The target is a DUF2004 domain-containing protein from Neisseria: MDAFAAFLSELEKADDAARAALTEYLKRDSRYIDFHTEDTQTSRDAAKFVRTMQLIYISLWAKNPAFAVMDYMPANIESDEILAVKLHLDGSIFSIDWES

The starting binder is a nanobody: EVQLVESGGGLVQPGGSLRLSCAASGFLILFNAMSWVRQAPGKGLEWIGRIFILGGTNYNPSLKSLVTISRDNSKNTLYLQMNSLRAEDTATYYCATALGPRFGASGLKYWGQGTTVTVSS

Here is the predicted structure of the unmutated complex.
């Protein structure tokens, strides 16, 4: 089974891991939540905020080594700002980046 | 080539139900949030709802009780189930996507040609 197919077969597990990593990211760095709560009544608690986020786009990159990007965005407010969770194909997370 | 093709429209009596399909090619719906939008004759576009990659949905609150969005990733096909149809639901129905991390009306770049639903007694 190729590595992309293996990764996709466990997408729900990758999503669980990504959400846990997003929670820790938002606990350490409040800037993303602060940006979205200045004009809304969105929760400032990291775990609650991550529950409002949805996986909206997946890209697969045939680099050496290959990797996946899972893009998350708050679904309950209008936003052009994403948090990109970057994963090795074994599902381990190596980066979270704020992109617009 | 990215292509979205809606089907399943037609004439239906008030109170009836209808399931529309949107066959996607040139990309995988597995990797994208997907949306349904409609346009009644002589009216503007009305957003119906969207389905996210892991199956969560958002709906237009005024239509939430009437519609269900689902998909079949193995067929690369998006569905819109409509129930309890009324004359005001007469419209051309489109599926659409951004093919990217954007969502909302301004981000929907790829549209099908639409399928027409007429609700008439």
């Amino acid at each position: 089974m190729d590595a992309f197919a293996a990764f996709l077969s466990e997408l729900e597990k990758a999503d669980d891991a990504a959400r846990a990593a997003l929670t820790e990211y938002l606990k350490r760095d409040s800037r993303y939540i602060d940006f979205h709560t200045e004009d809304t009544q969105t929760s400032r608690d990291a775990a609650k905020f991550v529950r409002t986020m949805q996986l909206i786009y997946i890209s697969l990159w045939a680099k050496n080594p290959a990797f996946a990007v899972m893009d998350y965005m708050p679904a309950n407010i209008e936003s052009d700002e994403i948090l990109a969770v970057k994963l090795h194909l074994d599902g381990s997370i190596f980066s979270i980046d704020w992109e617009s | 080539e990215v292509q979205l093709v809606e089907s399943g429209g037609g004439l239906v009596q008030p109170g009836g139900s209808l399931r529309l399909s949107c066959a996607a090619s040139g990309f995988l719906i597995l990797f994208n949030a997907m949306s349904w939008v409609r346009q009644a004759p002589g009216k503007g576009l009305e957003w119906i709802g969207r389905i996210f990659i892991l199956g969560g949905t958002n709906y237009n609150p005024s239509l939430k009780s009437l519609v269900t969005i689902s998909r079949d990733n193995s067929k690369n096909t998006l569905y819109l189930q409509m129930n309890s149809l009324r004359a005001e639901d007469t419209a051309t129905y489109y599926c659409a996507t951004a093919l990217g991390p954007r969502f909302g009306a301004s981000g929907l770049k790829y549209w099908g040609q639409g399928t027409t639903v007429t609700v008439s007694s």

The site centres on a target strand that includes Gln54, Leu55, Ile56, Tyr57 and Ile58. Around it, the target offers helical residues (Leu8, Leu11, Asp15) and a mix of nonpolar and acidic ones (Met73, Ile82, Asp71, Asp80, Glu99). Numbering runs sequentially along each chain, with no antibody scheme. None of these binders has been made or tested; all structures and outcomes are computed.

## Mutant 1: F52R and P101F

Q: The binder's Phe52, in CDR2, rests on target Gln54, Ile56 and Ala75, and its Pro101, in CDR3, on target Tyr57, Asp71 and Ile82. Do F52R and P101F make a better predicted binder?

A: No, a far worse one. The mutant cannot be placed reliably on the target. A charge beside target Ile56 or a bulky ring beside Asp71 could be responsible, but the pair leaves that open.

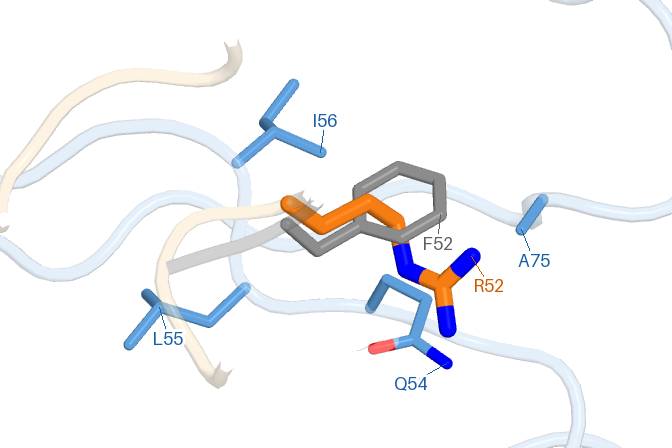
F52R is laid onto the earlier pose, with the old side chain gray, the new one orange and target Gln54, Leu55, Ile56 and Ala75 blue. In every panel, a dashed line is a polar contact in that particular model; the text counts only contacts that most of the models share.

## Mutant 2: F52Y

Q: F52Y adds a hydroxyl to the ring that meets target Gln54, Ile56 and Ala75. Would it be a gain or a loss for predicted binding?

A: A gain, and this mutant becomes the current lead. Tyr52 keeps the same partners. Binder Asn58 and Ala105 gain hydrogen bonds to target Ala75 and Asp80 respectively, while binder Phe103 leaves target Ile56 and Met73. Tyrosine may suit a partly exposed spot while preserving the ring's packing.

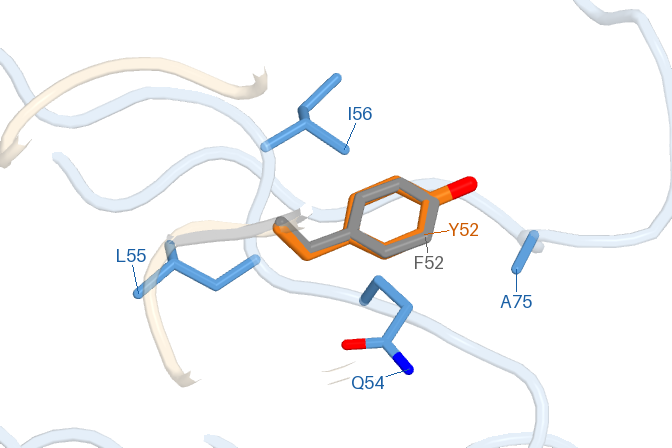
F52Y is shown with target Gln54, Leu55, Ile56 and Ala75.

## Mutant 3: I53Y

Q: Binder Ile53, in CDR2, lies along the target strand from Leu55 to Ile58. Does I53Y compromise predicted binding?

A: Yes, severely. No trustworthy binding pose emerges. The space against the strand is probably too tight for a long, rigid ring.

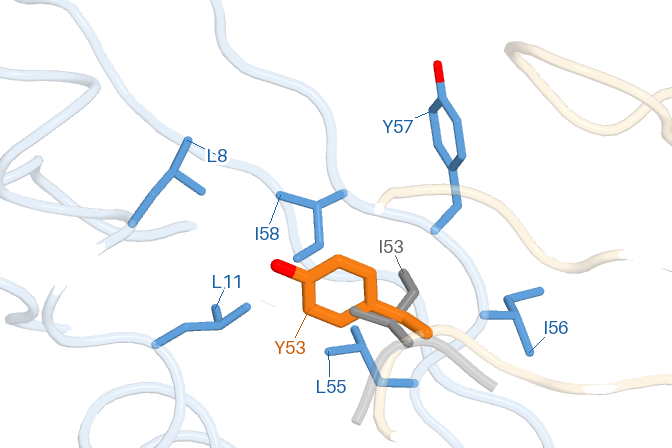
I53Y is shown with target Leu8, Leu11 and Leu55 through Ile58.

## Mutant 4: G100S

Q: Binder Gly100, in CDR3, only grazes target Tyr57. Would G100S leave predicted binding any different from the current lead's?

A: No, essentially no different. The new serine settles against target Tyr57. Binder Arg102 gains salt bridges to target Asp71 and Glu99 but releases target Ser100, and the hydrogen bond to target Asp80 passes from binder Ala105 to Ser106. These exchanges may cancel out, and the swap is not kept.

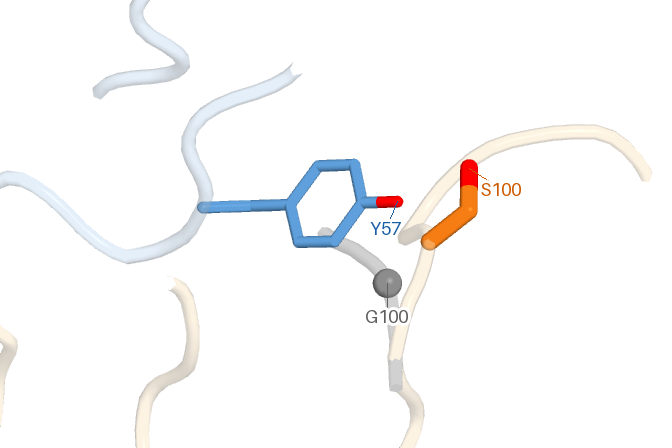
G100S is shown with target Tyr57.

## Mutant 5: L99M and P101R

Q: In CDR3, Leu99 brushes target Tyr57, while Pro101 sits on target Tyr57, Asp71 and Ile82. In which direction do L99M and P101R shift predicted affinity?

A: Neither direction, so the current lead stays. Met99 still only brushes target Tyr57. Arg101 loses that tyrosine, keeps target Ile82 and forms salt bridges with target Asp71 and Glu99, while binder Arg102 releases target Ser100. Charge pairing may compensate for the lost contacts.

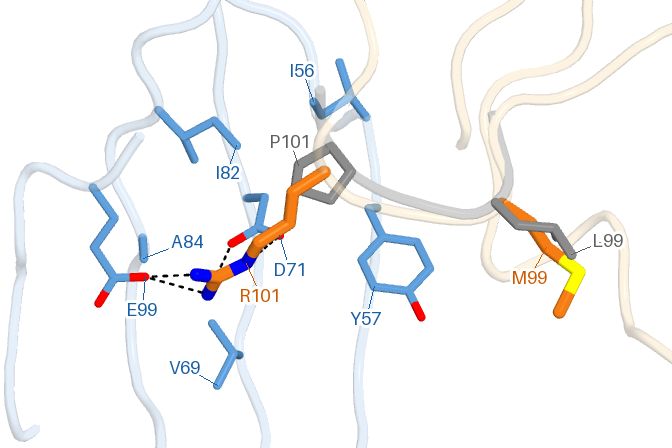
P101R and L99M are shown with target residues including Tyr57, Asp71, Ile82 and Glu99.

## Mutant 6: L99D

Q: L99D puts an acid where the binder's leucine skims target Tyr57. Does it make a better predicted binder?

A: No, it is about the same and is set aside. Asp99 has no lasting contact with the target. Binder Phe103 regains target Met73, and binder Arg102 loses target Ser100. This side chain seems too peripheral for its charge to matter.

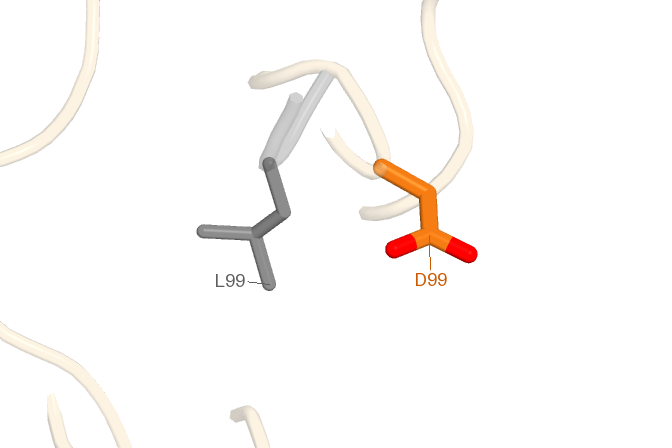
L99D is shown, with no target residue close enough to draw.

## Mutant 7: F31V

Q: Binder Phe31, in CDR1, leans on target Leu8, Ile58 and Leu60, and shares a backbone hydrogen bond with Ile58. Would F31V be a gain or a loss for modelled binding?

A: A gain, making this the current lead. Val31 gives up target Leu60 but keeps the rest. Binder Leu30 now reaches target Leu8 and binder Arg102 reaches target Ile82, though binder Ala105 loses its bond to target Asp80. An aliphatic side chain may let the loop settle more comfortably than a ring does.

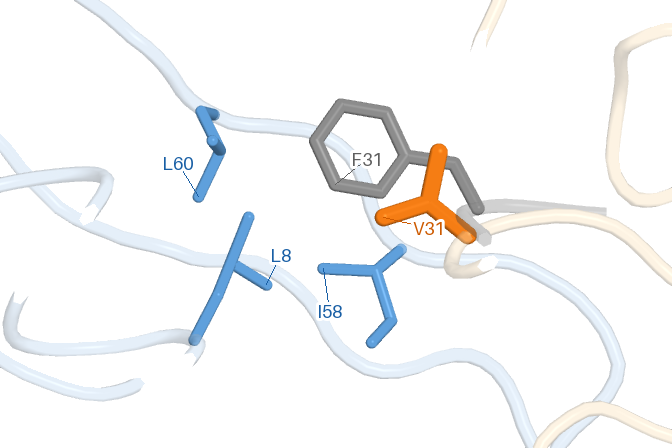
F31V is shown with target Leu8, Ile58 and Leu60.

## Mutant 8: P101I

Q: Binder Pro101 nestles among target Tyr57, Asp71 and Ile82. Does P101I compromise predicted binding?

A: Yes, it does. Ile101 retains only a glancing contact with target Ile82, and binder Arg102 stops resting on target Ser100. A branched, oily side chain probably fits this partly acidic patch less well than compact proline.

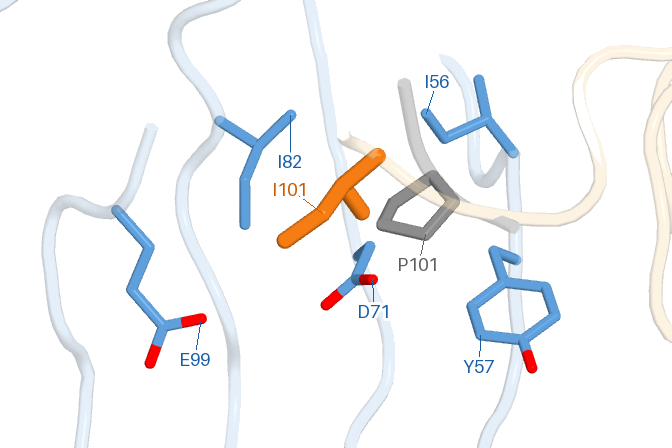
P101I is shown with target Ile56, Tyr57, Asp71, Ile82 and Glu99.

## Mutant 9: P101L

Q: Leucine branches farther from the backbone than isoleucine. Would P101L, replacing the same proline against target Tyr57, Asp71 and Ile82, change predicted binding relative to the current lead?

A: Yes, the mutant is expected to bind more weakly. Leu101 finds no stable partner, and binder Arg102 trades its packing against target Ser100 for a salt bridge to target Glu99. Again, the likely trouble is added bulk with nothing to offer the nearby acids.

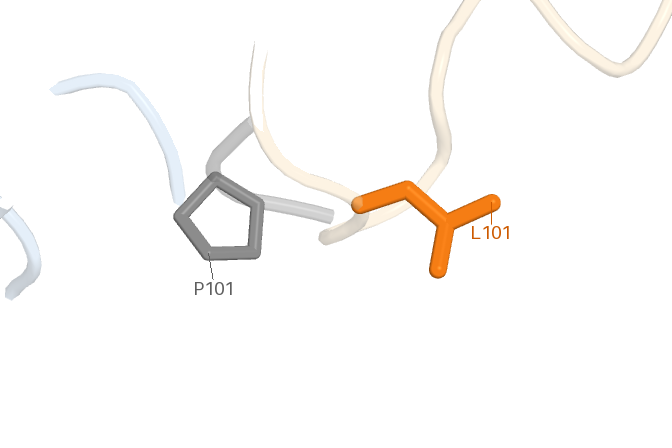
P101L is shown with the old binder laid onto the new pose and no target residue close enough to draw.

## Mutant 10: I53V and A105I

Q: Binder Ile53 contacts target Leu55 through Ile58 and shares a backbone hydrogen bond with Leu55. Ala105, in CDR3, now has no consistent partner. Which way do I53V and A105I move predicted affinity?

A: Upward, and both swaps join the current lead. Val53 sheds only target Tyr57, while Ile105 makes no lasting contact. Binder Phe103 picks up target Met73, and binder Arg102 no longer leans on target Ile82 or Ser100. Valine may fit the strand more easily, but neither swap can be credited alone.

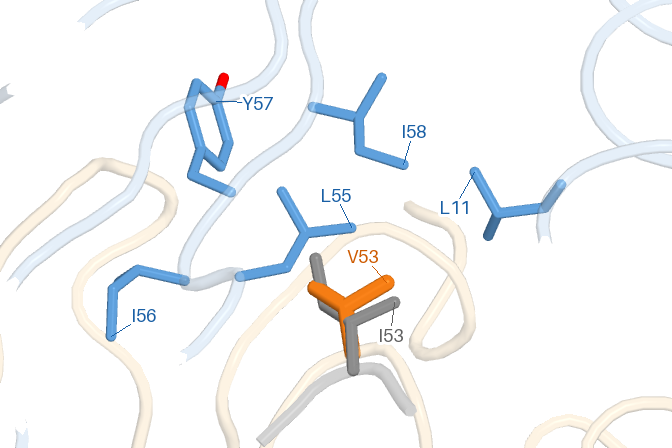
I53V is shown with target Leu11 and Leu55 through Ile58.

## Mutant 11: V53E

Q: Binder Val53 sits against target Leu55, Ile56 and Ile58. Does V53E make a better predicted binder?

A: No, a much worse one, with no dependable pose on the target. Glutamate would probably bury a charge among nonpolar residues, giving up water without finding a partner.

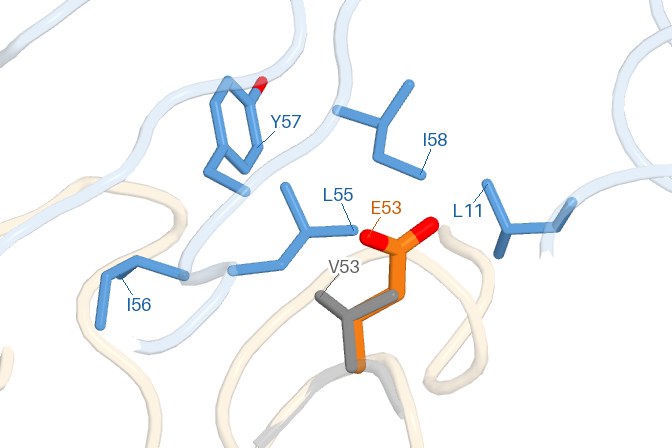
V53E is laid onto the earlier pose, with target Leu11 and Leu55 through Ile58.

## Mutant 12: S106E

Q: Binder Ser106, in CDR3, has no persistent contact with the target. Would S106E be a gain or a loss for computed binding?

A: Neither one, and the current lead stands. Glu106 is equally unengaged, so its charge probably stays in solvent.

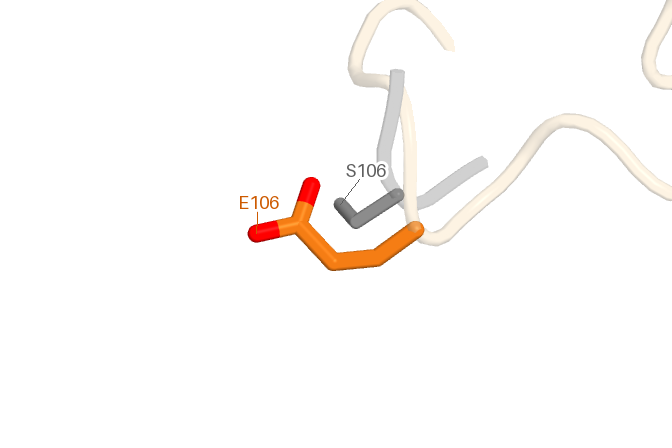
S106E is shown, with no target residue near enough to draw.

## Mutant 13: G100A

Q: Binder Gly100 lightly touches target Ile56 and Tyr57. Does adding a methyl group with G100A compromise predicted binding?

A: No, it is intact, though the swap is not kept. Ala100 just grazes target Tyr57. As with serine, there seems to be room for a small side chain but little reward.

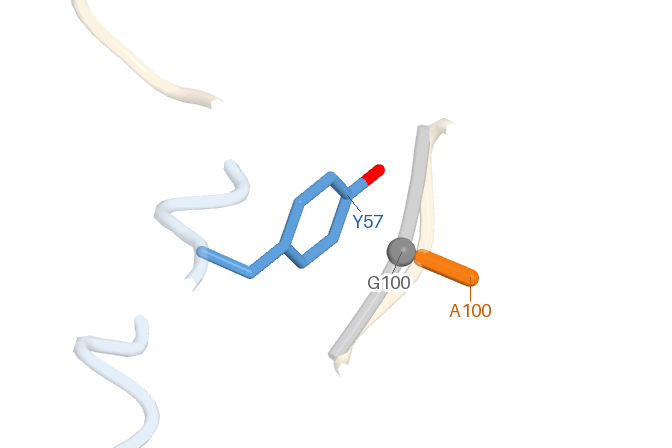
G100A is shown with target Tyr57.

## Mutant 14: V31L

Q: Binder Val31 meets target Leu8 and Ile58 and bonds to the latter's backbone. Would V31L be expected to bind any differently from the current lead?

A: No, essentially no differently, so valine stays. Leu31 keeps the same partners and hydrogen bond, suggesting that this nonpolar patch accepts a somewhat longer side chain.

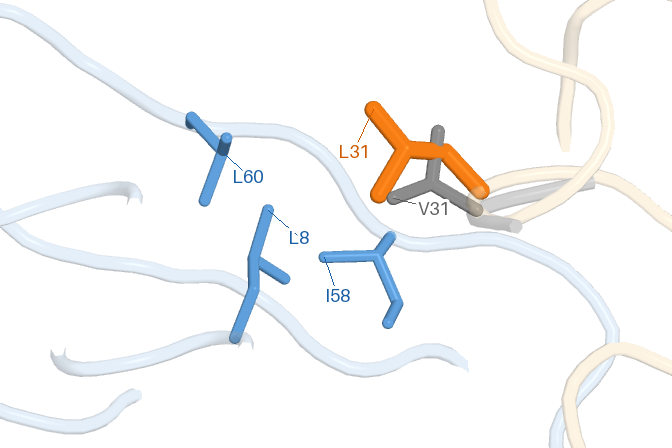
V31L is shown with target Leu8, Ile58 and Leu60.

## Mutant 15: V31I

Q: V31I adds a carbon to the valine lying against target Leu8 and Ile58. In which direction does it shift predicted affinity?

A: Neither direction, and valine again stays. Ile31 reproduces the packing and the backbone bond. Valine apparently already covers the useful surface.

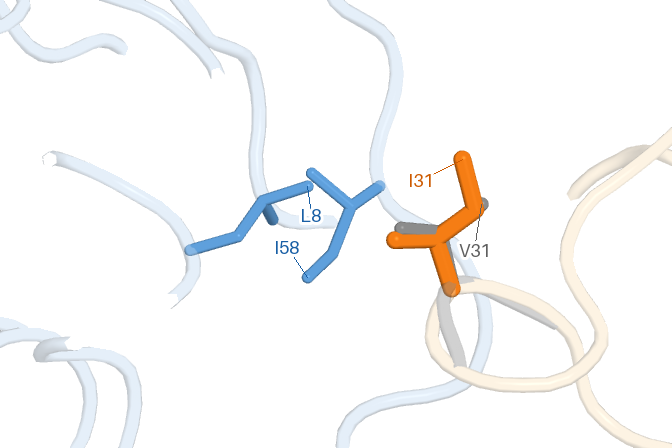
V31I is shown with target Leu8 and Ile58.

## Mutant 16: L54T and L99P

Q: Binder Leu54, in CDR2, spans target Leu11, Asp15 and Leu55, while binder Leu99 skims target Tyr57. Do L54T and L99P make a better predicted binder?

A: No, a far worse one. Thr54 loses target Leu11, and Pro99 still skims target Tyr57. Binder Tyr52 also loses target Ala75, and binder Pro101 loses target Tyr57. Threonine may be too short and polar to replace leucine, or proline may distort CDR3; the pair cannot separate these explanations.

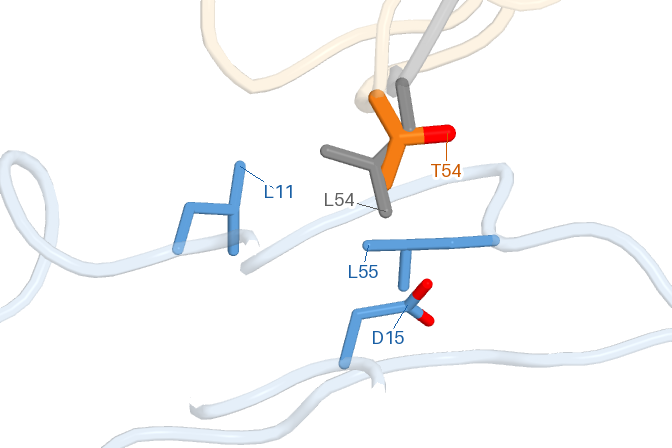
L54T is shown with target Leu11, Asp15 and Leu55.

## Mutant 17: I29F and F103V

Q: Binder Ile29, in CDR1, has no regular target contact, while Phe103, in CDR3, rests on target Ile56 and Met73. Would I29F with F103V be a gain or a loss for predicted binding?

A: A gain, and the pair enters the current lead. Neither new residue holds a steady contact. Binder Arg102 gains a hydrogen bond to the backbone of target Asp80, and binder Val53 loses target Ile58. These contacts do not readily explain the result, and neither swap is tried alone.

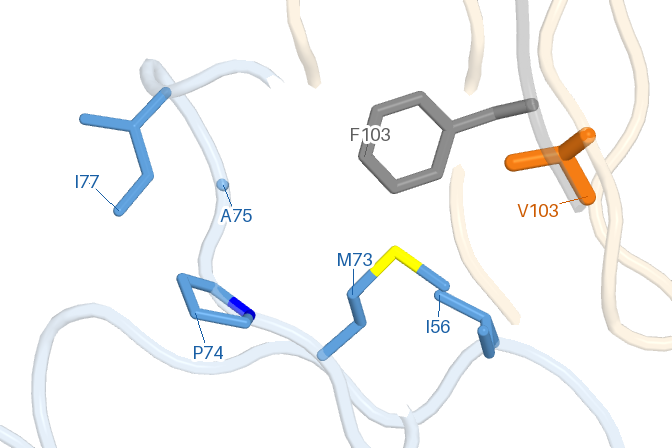
F103V is shown with target Ile56, Met73, Pro74, Ala75 and Ile77.

## Mutant 18: P101S

Q: Binder Pro101 now touches target Ile56, Tyr57, Asp71 and Ile82. Does P101S compromise predicted binding?

A: No, it is about unchanged, and proline stays. Ser101 loses target Tyr57, keeps the other partners and hydrogen-bonds to target Asp71, while binder Arg102 loses its bond to target Asp80. A small polar residue seems to offset lost packing by engaging the acid.

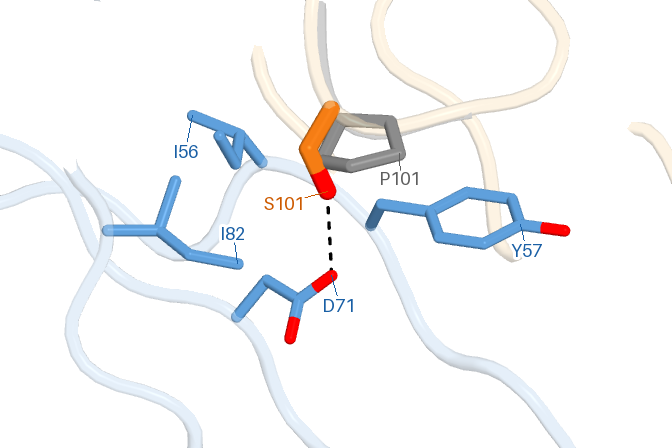
P101S is shown with target Ile56, Tyr57, Asp71 and Ile82.

## What the predictions favor

The best design is mutant 17, predicted to bind far better than the start and with a confidently modelled interface. It carries I29F, F31V, F52Y, I53V, F103V and A105I: EVQLVESGGGLVQPGGSLRLSCAASGFLFLVNAMSWVRQAPGKGLEWIGRIYVLGGTNYNPSLKSLVTISRDNSKNTLYLQMNSLRAEDTATYYCATALGPRVGISGLKYWGQGTTVTVSS

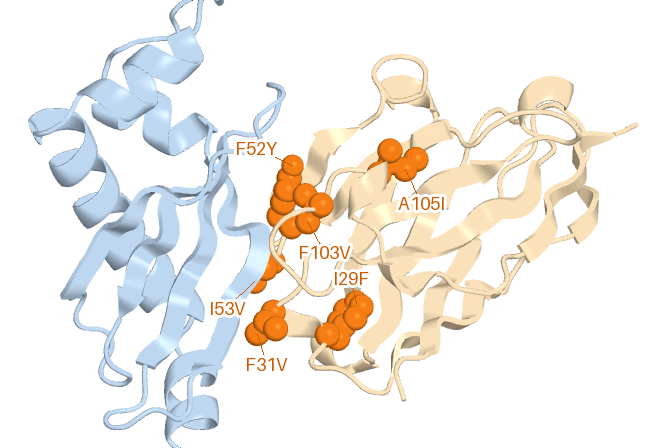
The whole complex is shown with the target pale blue, the binder pale orange and the side chains that differ from the start as orange spheres.

The predictions favor a binder that pairs with the target's strand. The backbones of binder Val31, Ala33 and Val53 hydrogen-bond to target Ile58, Ile56 and Leu55 respectively, while binder Leu30 and Asn32 cover target Leu8 and Tyr57.

Around that pairing, they favor valine, leucine or isoleucine over phenylalanine at binder position 31, tyrosine at 52 and a compact, branched nonpolar residue at 53. Leucine at 54 appears worth keeping for its reach to target Leu11, though the evidence comes from a paired swap. In CDR3, position 101 suits proline or a residue that can engage target Asp71, such as serine or, alongside L99M, arginine. Binder Arg102 adds hydrogen bonds to the backbones of target Asp80 and Ser100.

There is latitude for small residues at binder position 100 and for an acid at 99 or 106. The predictions argue against tyrosine or glutamate at 53, bulky nonpolar side chains at 101, and the combinations F52R with P101F and L54T with L99P.